Target, a carrier domain-containing protein from bacteria: MGHAGRVRATFLDLVQTSDAAPPPDPFVRDIVDILRRVSRLPIEPTLDSELLADLGFDSLQVLELVGEIEDHFKITVPPNDLARVRTVAQVAAEVRALVATPERRA
Starting binder, a nanobody (a single antibody domain): QVQLVESGGGPVEAGGSLRLSCAASGRTDNLQIMAWFRQAPGKEREFLSVLVLVFNDTSIADSVKGRFTMSRDPAKITVYLQMNGLKPEDTAVYYCAAHSGYKFKNPDDPSEYDDWGQGTQVTVSS

In silico complex, binder last:
């Protein structure tokens, strides 16, 4: 949670400087902050970044990421959803769908 | 609670092979992680291997890499430890362990695991 404020300032700067800048999507901003924390390596995630192939995550780090996402967004992530997501964009889309689904709110 | 039952241990000659099984039952809907540990007399539990169930992805400890392989039954929550080239120093009680939920960091730390089997004895003679 403490990283969200730092990501906000950086995110606004990026939006103003480039067509490739991430959109002002609070789910993407917060997910990128969590990715940087879980990675323990310096990474620059984009929407198209693949967790395993591009960001160097292993399966255990993906589980840690999901746990951090559950805590941050107050949701329950079904195990079968993990097999369907590969990119940051897909993670963000899944989180958005879960937040919008009342039976999945924690 | 997940109940874990190991089987497949027993005596084996050095150079031989064994396959251990661990069947999980009970409340398995949030089960994410299964692992193998062993404990030789007078020693601490030693991490051997971990499997992330949803990805069918395994990691194996360096000490047994190339000799031991972890896998799962595709149809049920049963994991296996295939042990080849067994040596007398592999003599130990082998334990299955499980973790439910997503909060998990250190697979080699026994305190990370919620549920444990009773263990199965493997005895390797020369």
């Amino acid at each position: 949670m403490g990283h969200a404020g730092r990501v906000r300032a950086t995110f606004l700067d990026l939006v103003q400087t480039s067509d490739a800048a991430p959109p002002p999507d609070p789910f993407v901003r917060d997910i990128v902050d969590i990715l940087r924390r879980v990675s323990r390596l310096p990474i620059e995630p984009t929407l198209d970044s693949e967790l395993l192939a591009d960001l160097g995550f292993d399966s255990l780090q993906v589980l840690e990421l999901v746990g951090e996402i559950e805590d941050h967004f107050k949701i329950t992530v079904p195990p079968n959803d993990l097999a369907r997501v590969r990119t940051v964009a897909q993670v963000a889309a899944e989180v958005r769908a879960l937040v919008a689904t009342p039976e999945r709110r924690a | 609670q997940v109940q874990l039952v190991e089987s497949g241990g027993g005596p084996v000659e050095a150079g031989g092979s064994l396959r251990l099984s661990c069947a999980a039952s009970g409340r398995t809907d949030n089960l994410q992680i299964m692992a193998w540990f062993r404990q030789a007399p007078g020693k601490e539990r030693e991490f051997l291997s971990v499997l992330v169930l949803v990805f069918n992805d395994t990691s194996i400890a360096d000490s047994v890499k190339g000799r031991f392989t972890m896998s799962r039954d595709p149809a049920k929550i049963t994991v296996y430890l295939q042990m080849n080239g067994l040596k007398p120093e592999d003599t130990a009680v082998y334990y299955c362990a499980a973790h439910s939920g997503y909060k998990f960091k250190n697979p080699d730390d026994p305190s990370e695991y919620d549920d444990w089997g009773q263990g199965t004895q493997v005895t390797v003679s020369s």

Where does this nanobody sit? It covers a mostly greasy patch of the target. Helical residues Leu52, Ser59, Leu60, Val62, Leu63, Val66, Gly67, Pro79 and Leu82 supply much of the surface, the loop residues Thr76, Val77 and Pro78 lie at one side, and the acids Glu64, Glu70 and Asp71 add negative charge. Numbers simply count along each chain as shown, so they do not follow an antibody numbering scheme.

What does the binder bring to it? In the starting model, Ile33 from CDR1 rests on Leu63. From CDR2, Val52 touches Ser59, Leu60 and Leu63, Val54 meets Leu82, Phe55 covers Ser59, Val62 and Leu82, and Asp57 hydrogen-bonds to Ser59. From CDR3, Tyr102 lies across Leu63, Val66, Glu70, Val77 and Leu82 and hydrogen-bonds to the backbone of Val77. Lys103 pairs with Asp71 and Lys105 with Glu64, while Phe104 and Pro107 both touch Leu60.

How far can the answers below be trusted? The structures and the effects on binding all come from a prediction model; they are plausible guesses, and nothing here has been measured. Each trial is compared with the reference, meaning the best design so far, which at first is the starting binder.

Trial 1: what does K103N do, replacing a charged CDR3 lysine with a neutral asparagine?

Result: K103N is level with the reference in silico, and the reference stays. Lys103 forms a salt bridge with the target's Asp71, whereas Asn103 holds no lasting contact. Binder Val54 picks up Ala83. Perhaps the lost charge pair, at this spot, adds little to predicted binding.

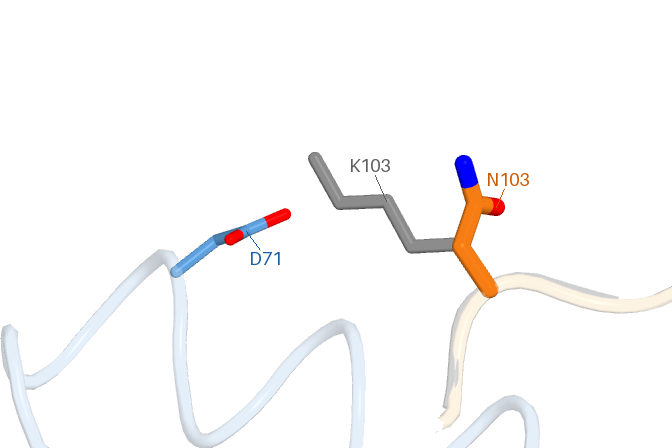
Close-up of K103N near target Asp71, with the old side chain in gray, the new one in orange and the target's residues in blue. These views use one predicted model apiece and draw its polar contacts as dashes; some don't hold up in repeat predictions, and the text doesn't count them.

Trial 2: how does the reference respond to D57S in CDR2 together with F104Y in CDR3?

Result: the pair underperforms the reference in silico, so neither substitution is kept. Ser57 keeps the hydrogen bond to target Ser59 but loses Asp57's packing there. Tyr104 still covers Leu60, adds Leu63 and hydrogen-bonds to the backbone of Leu60. Meanwhile Lys105 loses its contacts with Glu64, including the salt bridge. That lost charge pair may contribute, but the trial cannot say which substitution is responsible.

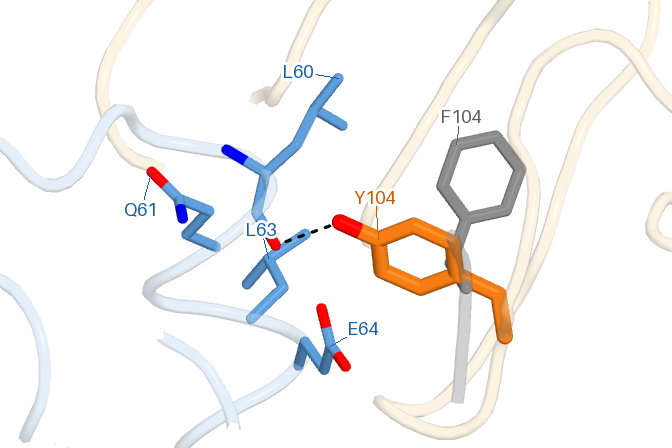
Close-up of F104Y, with target residues Leu60, Gln61, Leu63 and Glu64.

Trial 3: what if D29H in CDR1 joins F55W and D57E in CDR2?

Result: this trio is a poorer predicted binder, and the reference is unchanged. His29 stays at the fringe near Pro79, as Asp29 does. Trp55 keeps all of Phe55's contacts, adds Leu63 and hydrogen-bonds to the backbone of Leu82. Glu57 retains both the hydrogen bond and the packing at Ser59. The contacts look at least as rich as before, so they do not explain the predicted loss.

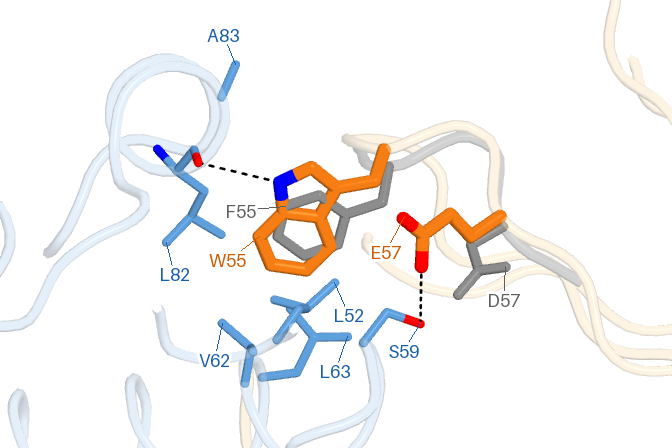
Close-up of F55W and D57E, with target residues Leu52, Ser59, Val62, Leu63, Leu82 and Ala83.

Trial 4: what does Q32L do, exchanging a polar CDR1 side chain for a greasy one?

Result: Q32L outperforms the reference in silico and becomes the new reference. Gln32 only grazes target Leu63 and Pro79, while Leu32 packs against both. Lys105 gives up its packing on Glu64. The likely reason is polarity: a nonpolar side chain suits these two nonpolar neighbors better than an amide does.

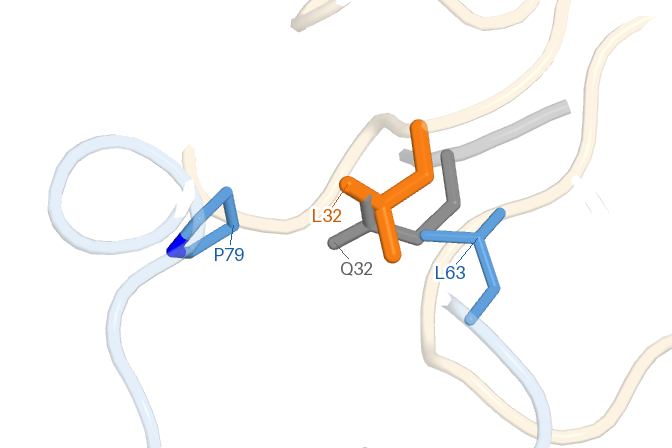
Close-up of Q32L beside target residues Leu63 and Pro79.

Trial 5: with Leu32 now in the reference, how do D29V and L32Y fare together in CDR1?

Result: the pair is a poorer predicted binder, and Leu32 stays. Val29 loses even the marginal touch that Asp29 has on Pro79. Tyr32 keeps Pro79 but lets go of Leu63, although Lys105 regains its packing on Glu64. Losing the greasy contact with Leu63 may matter, but the two substitutions are not separated.

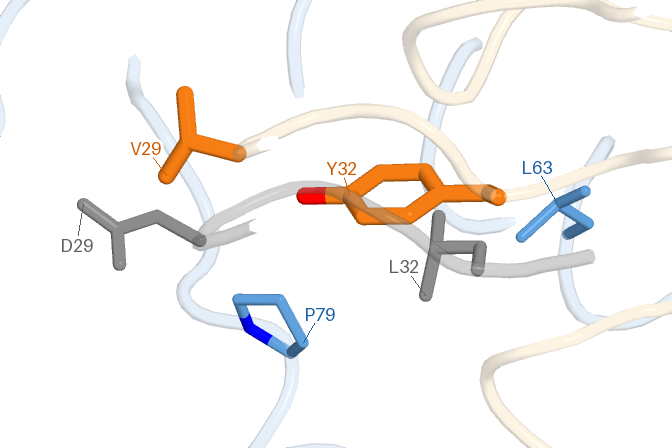
Close-up of L32Y and D29V, with target residues Leu63 and Pro79.

Trial 6: can a proline serve at the same place, as L32P?

Result: L32P alone gives a predicted loss, so the reference holds. Pro32 still touches Leu63 but no longer Pro79, which binder Tyr102 now reaches instead. Pro107 also drops its contact with Leu60. Proline is smaller than leucine and more rigid, which may leave this greasy spot less well filled.

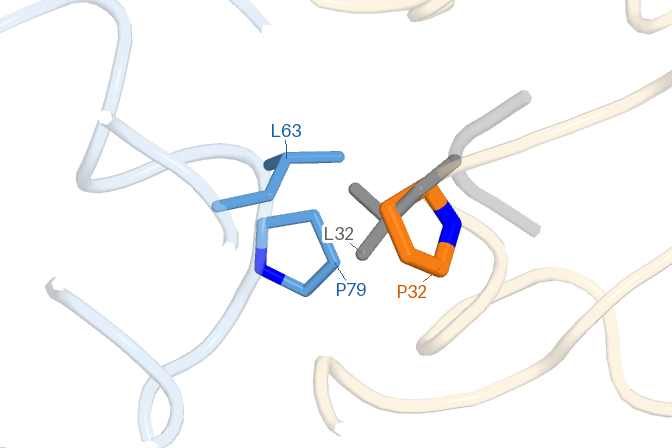
Close-up of L32P, with target residues Leu63 and Pro79.

Trial 7: what follows from F55I in CDR2 combined with Y102Q in CDR3?

Result: the double variant falls far behind the reference in silico and is dropped. In the reference, Phe55 covers Ser59, Val62 and Leu82, and Tyr102 spans a broad stretch from Leu63 to Leu82. For the variant, the model settles on no reliable placement, so new contacts cannot be read. Replacing an aromatic ring with a polar amide at 102 is a plausible cause, though this trial does not isolate it.

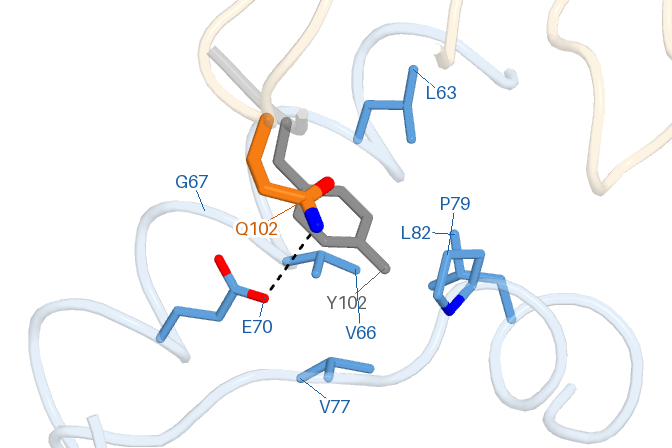
Close-up of Y102Q, with target residues Leu63, Val66, Gly67, Glu70, Val77, Pro79 and Leu82.

Trial 8: does a flexible, greasy residue do the job in Y102M, made alongside D57Y?

Result: the combination is a much poorer predicted binder, and the reference remains. Met102 keeps Val66, Glu70 and Leu82 and gains Pro79, but loses Leu63, Val77 and the hydrogen bond to the backbone of Val77. Tyr57 packs on Asp58, Ser59 and Leu60 without Asp57's hydrogen bond, and Leu32 loses Leu63. Methionine has neither a ring nor a hydroxyl, which may count against it, but D57Y shares the blame.

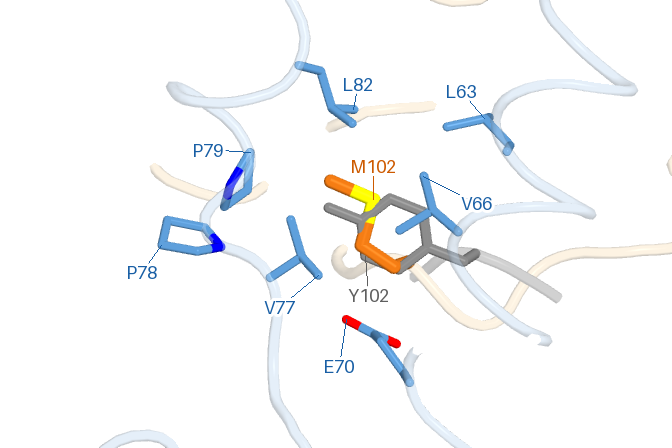
Close-up of Y102M, with target residues Leu63, Val66, Glu70, Val77, Pro78, Pro79 and Leu82.

Trial 9: what if position 102 turns positive, with Y102R as the only substitution?

Result: Y102R brings a large predicted loss by itself, and Tyr102 stays. Arg102 forms a salt bridge with Glu70 and keeps a hydrogen bond to the backbone of Val77. It gives up the packing on Leu63, Val66, Val77 and Leu82. The inference is that a charge pair cannot repay the loss of an aromatic side chain over so greasy a surface.

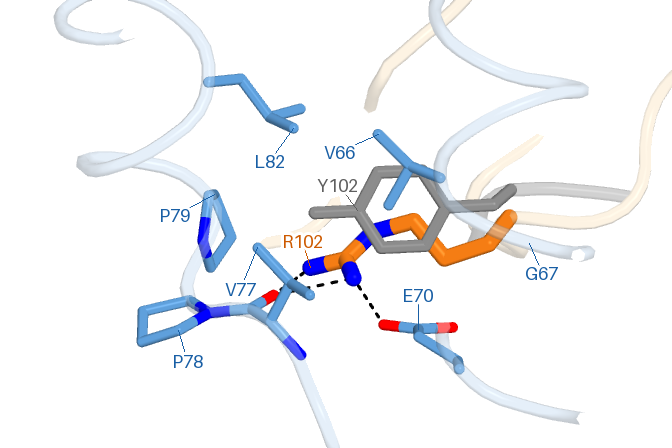
Close-up of Y102R, with target residues Val66, Gly67, Glu70, Val77, Pro78, Pro79 and Leu82.

Trial 10: how do D29S in CDR1 and F55I in CDR2 perform together?

Result: the pair matches the reference in silico, which is not enough to replace it. Ser29 grazes Pro79 much as Asp29 does. Ile55 holds Ser59 and Val62 but misses Leu82, and Val52 loses Leu60. Isoleucine is still greasy, which may be why the predicted cost is negligible.

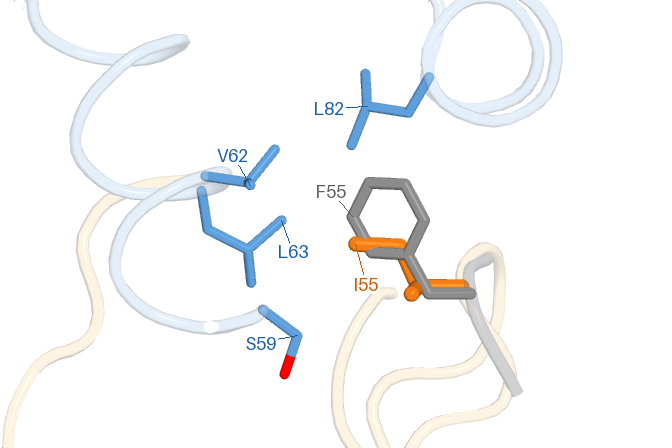
Close-up of F55I, with target residues Ser59, Val62, Leu63 and Leu82.

Trial 11: what does an aromatic ring add at the edge of CDR1, through N30F?

Result: N30F leaves predicted binding essentially unchanged, so Asn30 stays. Asn30 has only a slight touch on Pro79, whereas Phe30 packs on Thr76, Pro78 and Pro79. The added contacts bring no predicted gain here, and the model gives no clear reason.

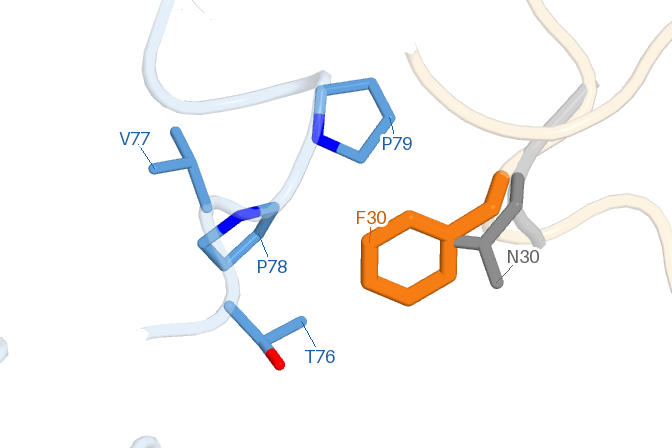
Close-up of N30F, with target residues Thr76, Val77, Pro78 and Pro79.

Trial 12: what becomes of the reference when V52A, F55L and Y102N are made at once?

Result: the triple variant underperforms by a wide margin in silico and is set aside. Val52, Phe55 and Tyr102 all have clear contacts in the reference, but the variant gets no dependable placement from the model. Alanine and asparagine are both smaller than what they replace, so lost greasy surface is a reasonable suspicion, with no single substitution to blame.

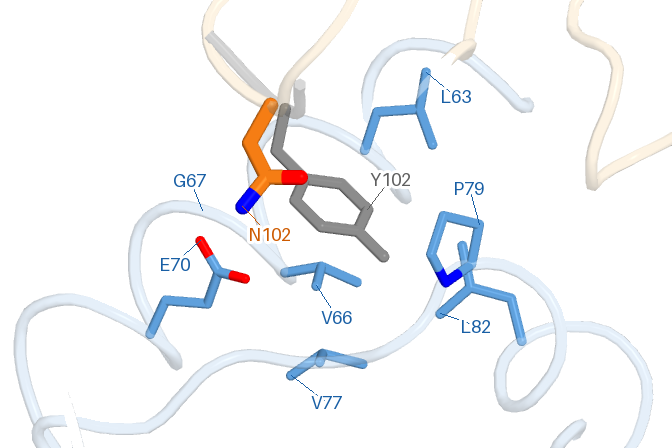
Close-up of Y102N, with the variant laid onto the earlier design's pose and target residues Leu63, Val66, Gly67, Glu70, Val77, Pro79 and Leu82.

Trial 13: how much of the CDR2 side chain at position 54 is needed, judging by V54A?

Result: V54A ranks about even with the reference, which is retained. Val54 touches Leu82 and Ala83, while Ala54 keeps only Leu82. The small trim costs little in the prediction, perhaps because alanine is still nonpolar.

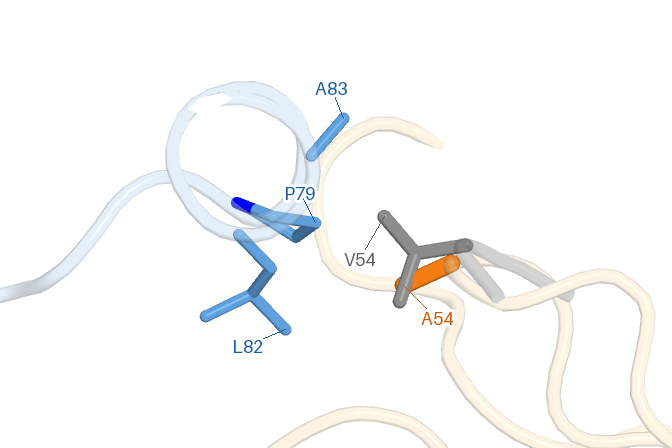
Close-up of V54A, with target residues Pro79, Leu82 and Ala83.

Trial 14: what is the effect of L32M in CDR1 with P107G in CDR3?

Result: the two together are a poorer predicted binder, so the reference stands. Met32 touches Leu63 and Pro79, just as Leu32 does. Gly107 has little left of Pro107's contact with Leu60, as expected of a residue without a side chain. That loss is a candidate cause, but methionine's part remains unknown.

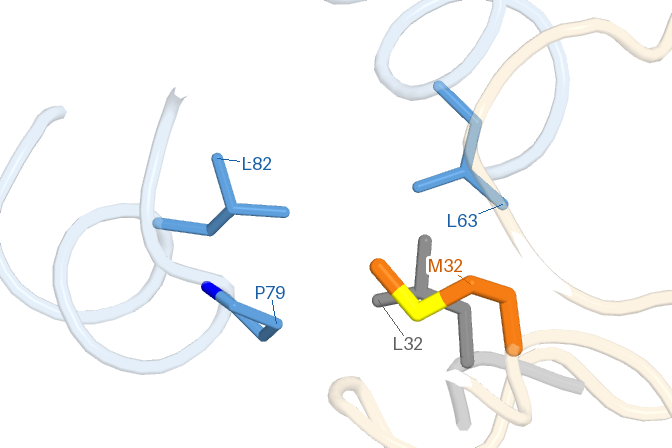
Close-up of L32M, with target residues Leu63, Pro79 and Leu82.

Trial 15: what happens when L32Y, V52L and D57I are combined?

Result: a severe predicted loss, and none of the three is kept. Tyr32 again holds Pro79 without Leu63. Leu52 reproduces Val52's contacts with Ser59, Leu60 and Leu63. Ile57 only brushes Ser59 and lacks the hydrogen bond that Asp57 makes. A greasy side chain cannot replace that polar contact, which may explain part of the drop.

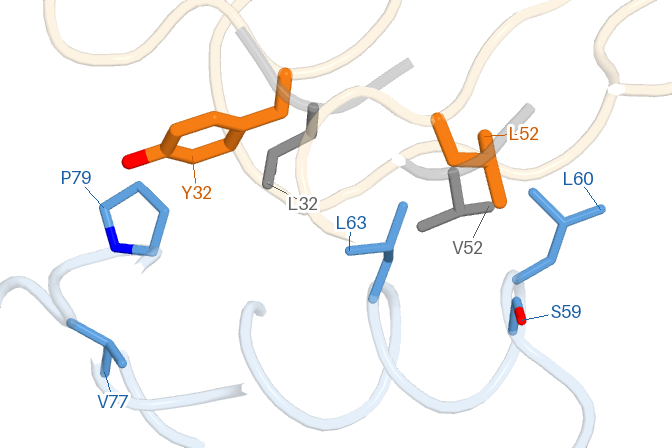
Close-up of V52L and L32Y, with target residues Ser59, Leu60, Leu63, Val77 and Pro79.

Trial 16: what do two tyrosines do in CDR2, as V52Y and F55Y?

Result: the pair is a better predicted binder, and both tyrosines enter the reference. Tyr52 keeps Ser59 and Leu60 but leaves Leu63. Tyr55 packs on Leu52 and Val62, giving up Ser59 and Leu82. Asp57 loses its packing on Ser59, and Pro107 its contact with Leu60. The contacts shift more than they grow, so they do not account for the gain, and the tyrosines' shares cannot be separated.

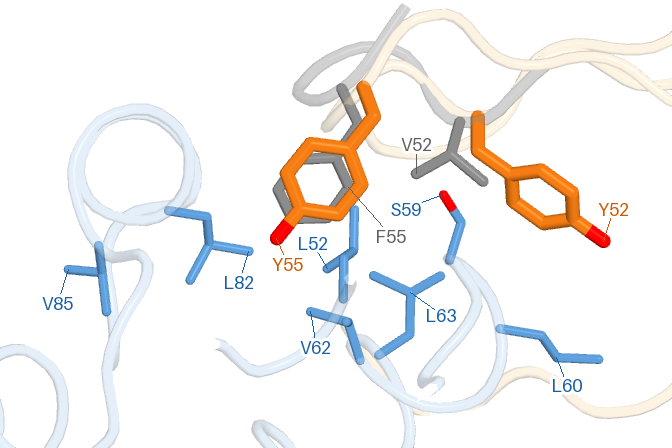
Close-up of F55Y and V52Y, with target residues Leu52, Ser59, Leu60, Val62, Leu63, Leu82 and Val85.

Trial 17: how does the updated reference take L32F and I33V, side by side in CDR1?

Result: this pair underperforms in silico, and the reference is kept. Phe32 holds Leu63 and Pro79 and adds Leu82, but Val33 hardly reaches Leu63, where Ile33 packs. Tyr102 also loses Leu63. Elsewhere Val54 gains Leu63, and Tyr55 gains Asp58 and a hydrogen bond from its own backbone to Ser59. Valine's smaller size may weaken the contact at 33, but Phe32 is not cleared.

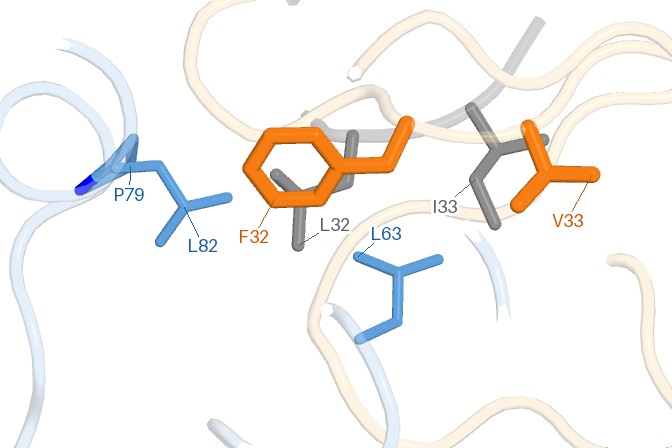
Close-up of L32F and I33V, with target residues Leu63, Pro79 and Leu82.

Trial 18: what do V54M in CDR2 and K103F in CDR3 do together?

Result: a predicted loss, so Val54 and Lys103 remain. Met54 extends from Leu82 to Val62 and Leu63. Phe103 finds no stable partner and forfeits the salt bridge with Asp71. An uncharged ring is a poor match for an acid, which may outweigh the new greasy contacts.

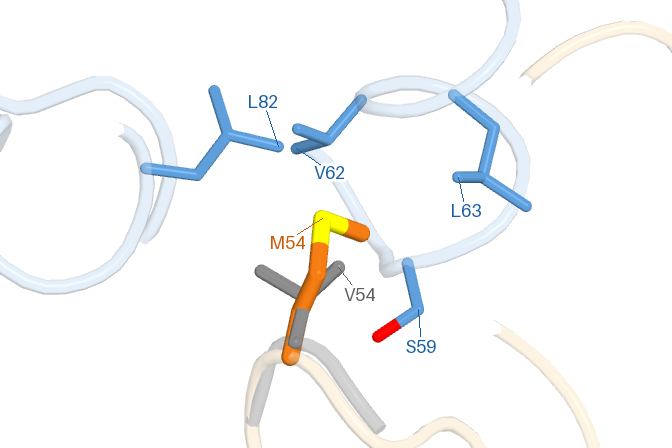
Close-up of V54M, with target residues Ser59, Val62, Leu63 and Leu82.

Trial 19: what do D29A and N30F in CDR1 give when joined by V54L in CDR2?

Result: the trio outperforms the reference in silico, and all three substitutions are adopted. Ala29 stays marginal at Pro79, as Asp29 was. Phe30 packs on Thr76, Val77, Pro78 and Pro79, where Asn30 has only a faint touch. Leu54 keeps Leu82. More nonpolar surface at the edge may help, but the credit belongs to the group.

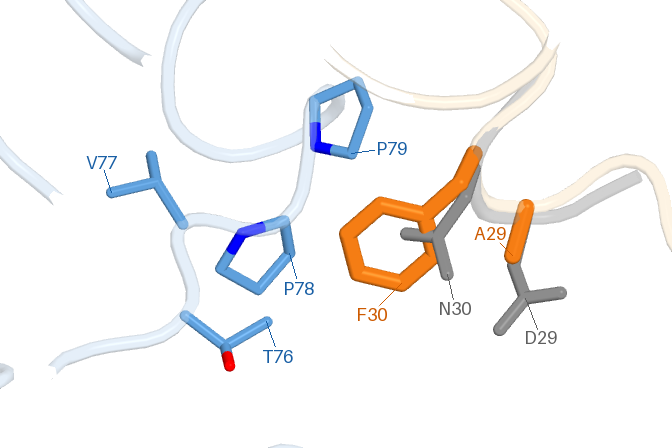
Close-up of N30F and D29A, with target residues Thr76, Val77, Pro78 and Pro79.

Which design is the overall best? It is the one from trial 19, carrying D29A, N30F, Q32L, V52Y, V54L and F55Y, and it is predicted to be a far better binder than the start.
Best design: QVQLVESGGGPVEAGGSLRLSCAASGRTAFLLIMAWFRQAPGKEREFLSVLYLLYNDTSIADSVKGRFTMSRDPAKITVYLQMNGLKPEDTAVYYCAAHSGYKFKNPDDPSEYDDWGQGTQVTVSS

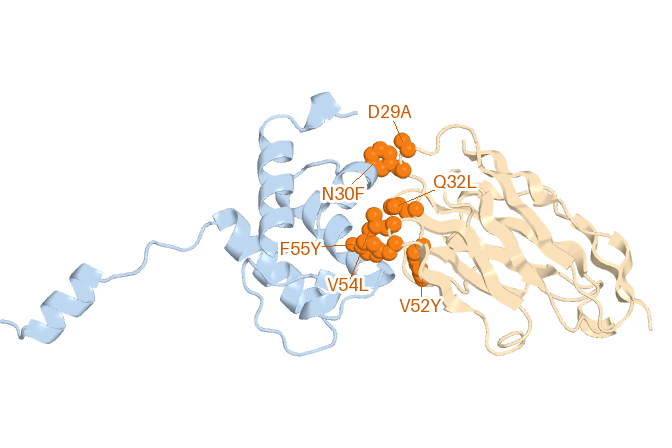
The whole final complex, with the target in pale blue, the binder in pale orange and the side chains that differ from the start as orange spheres.

What, then, does this target want from a binder, as far as the predictions go? Above all, they favor tyrosine at 102, lying over Leu63, Val66, Glu70, Val77 and Leu82. Every replacement there comes with a large predicted loss, and arginine shows this on its own.

Position 32 favors leucine against Leu63 and Pro79. Glutamine and proline are each poorer in direct comparisons; tyrosine, methionine and phenylalanine also appear in losing variants, but always with partners.

In CDR2, tyrosines at 52 and 55 are favored as a pair. Position 55 also seems to tolerate isoleucine, and position 54 accepts small or medium greasy residues near Leu82. Aspartate at 57, bonded to Ser59, is the safer choice, although its replacements were never tested alone.

At the edge, phenylalanine at 30 reaches the Thr76 to Pro79 stretch, yet it helps only in company. Lysine at 103 can pair with Asp71, but asparagine does about as well. Keeping Ile33, Phe104 and Pro107 is prudent, since their replacements appear only in losing combinations.

What should be avoided? Chiefly, trading the ring at 102 for charge, a polar amide or a flexible chain, and assuming that more modelled contacts must mean stronger predicted binding.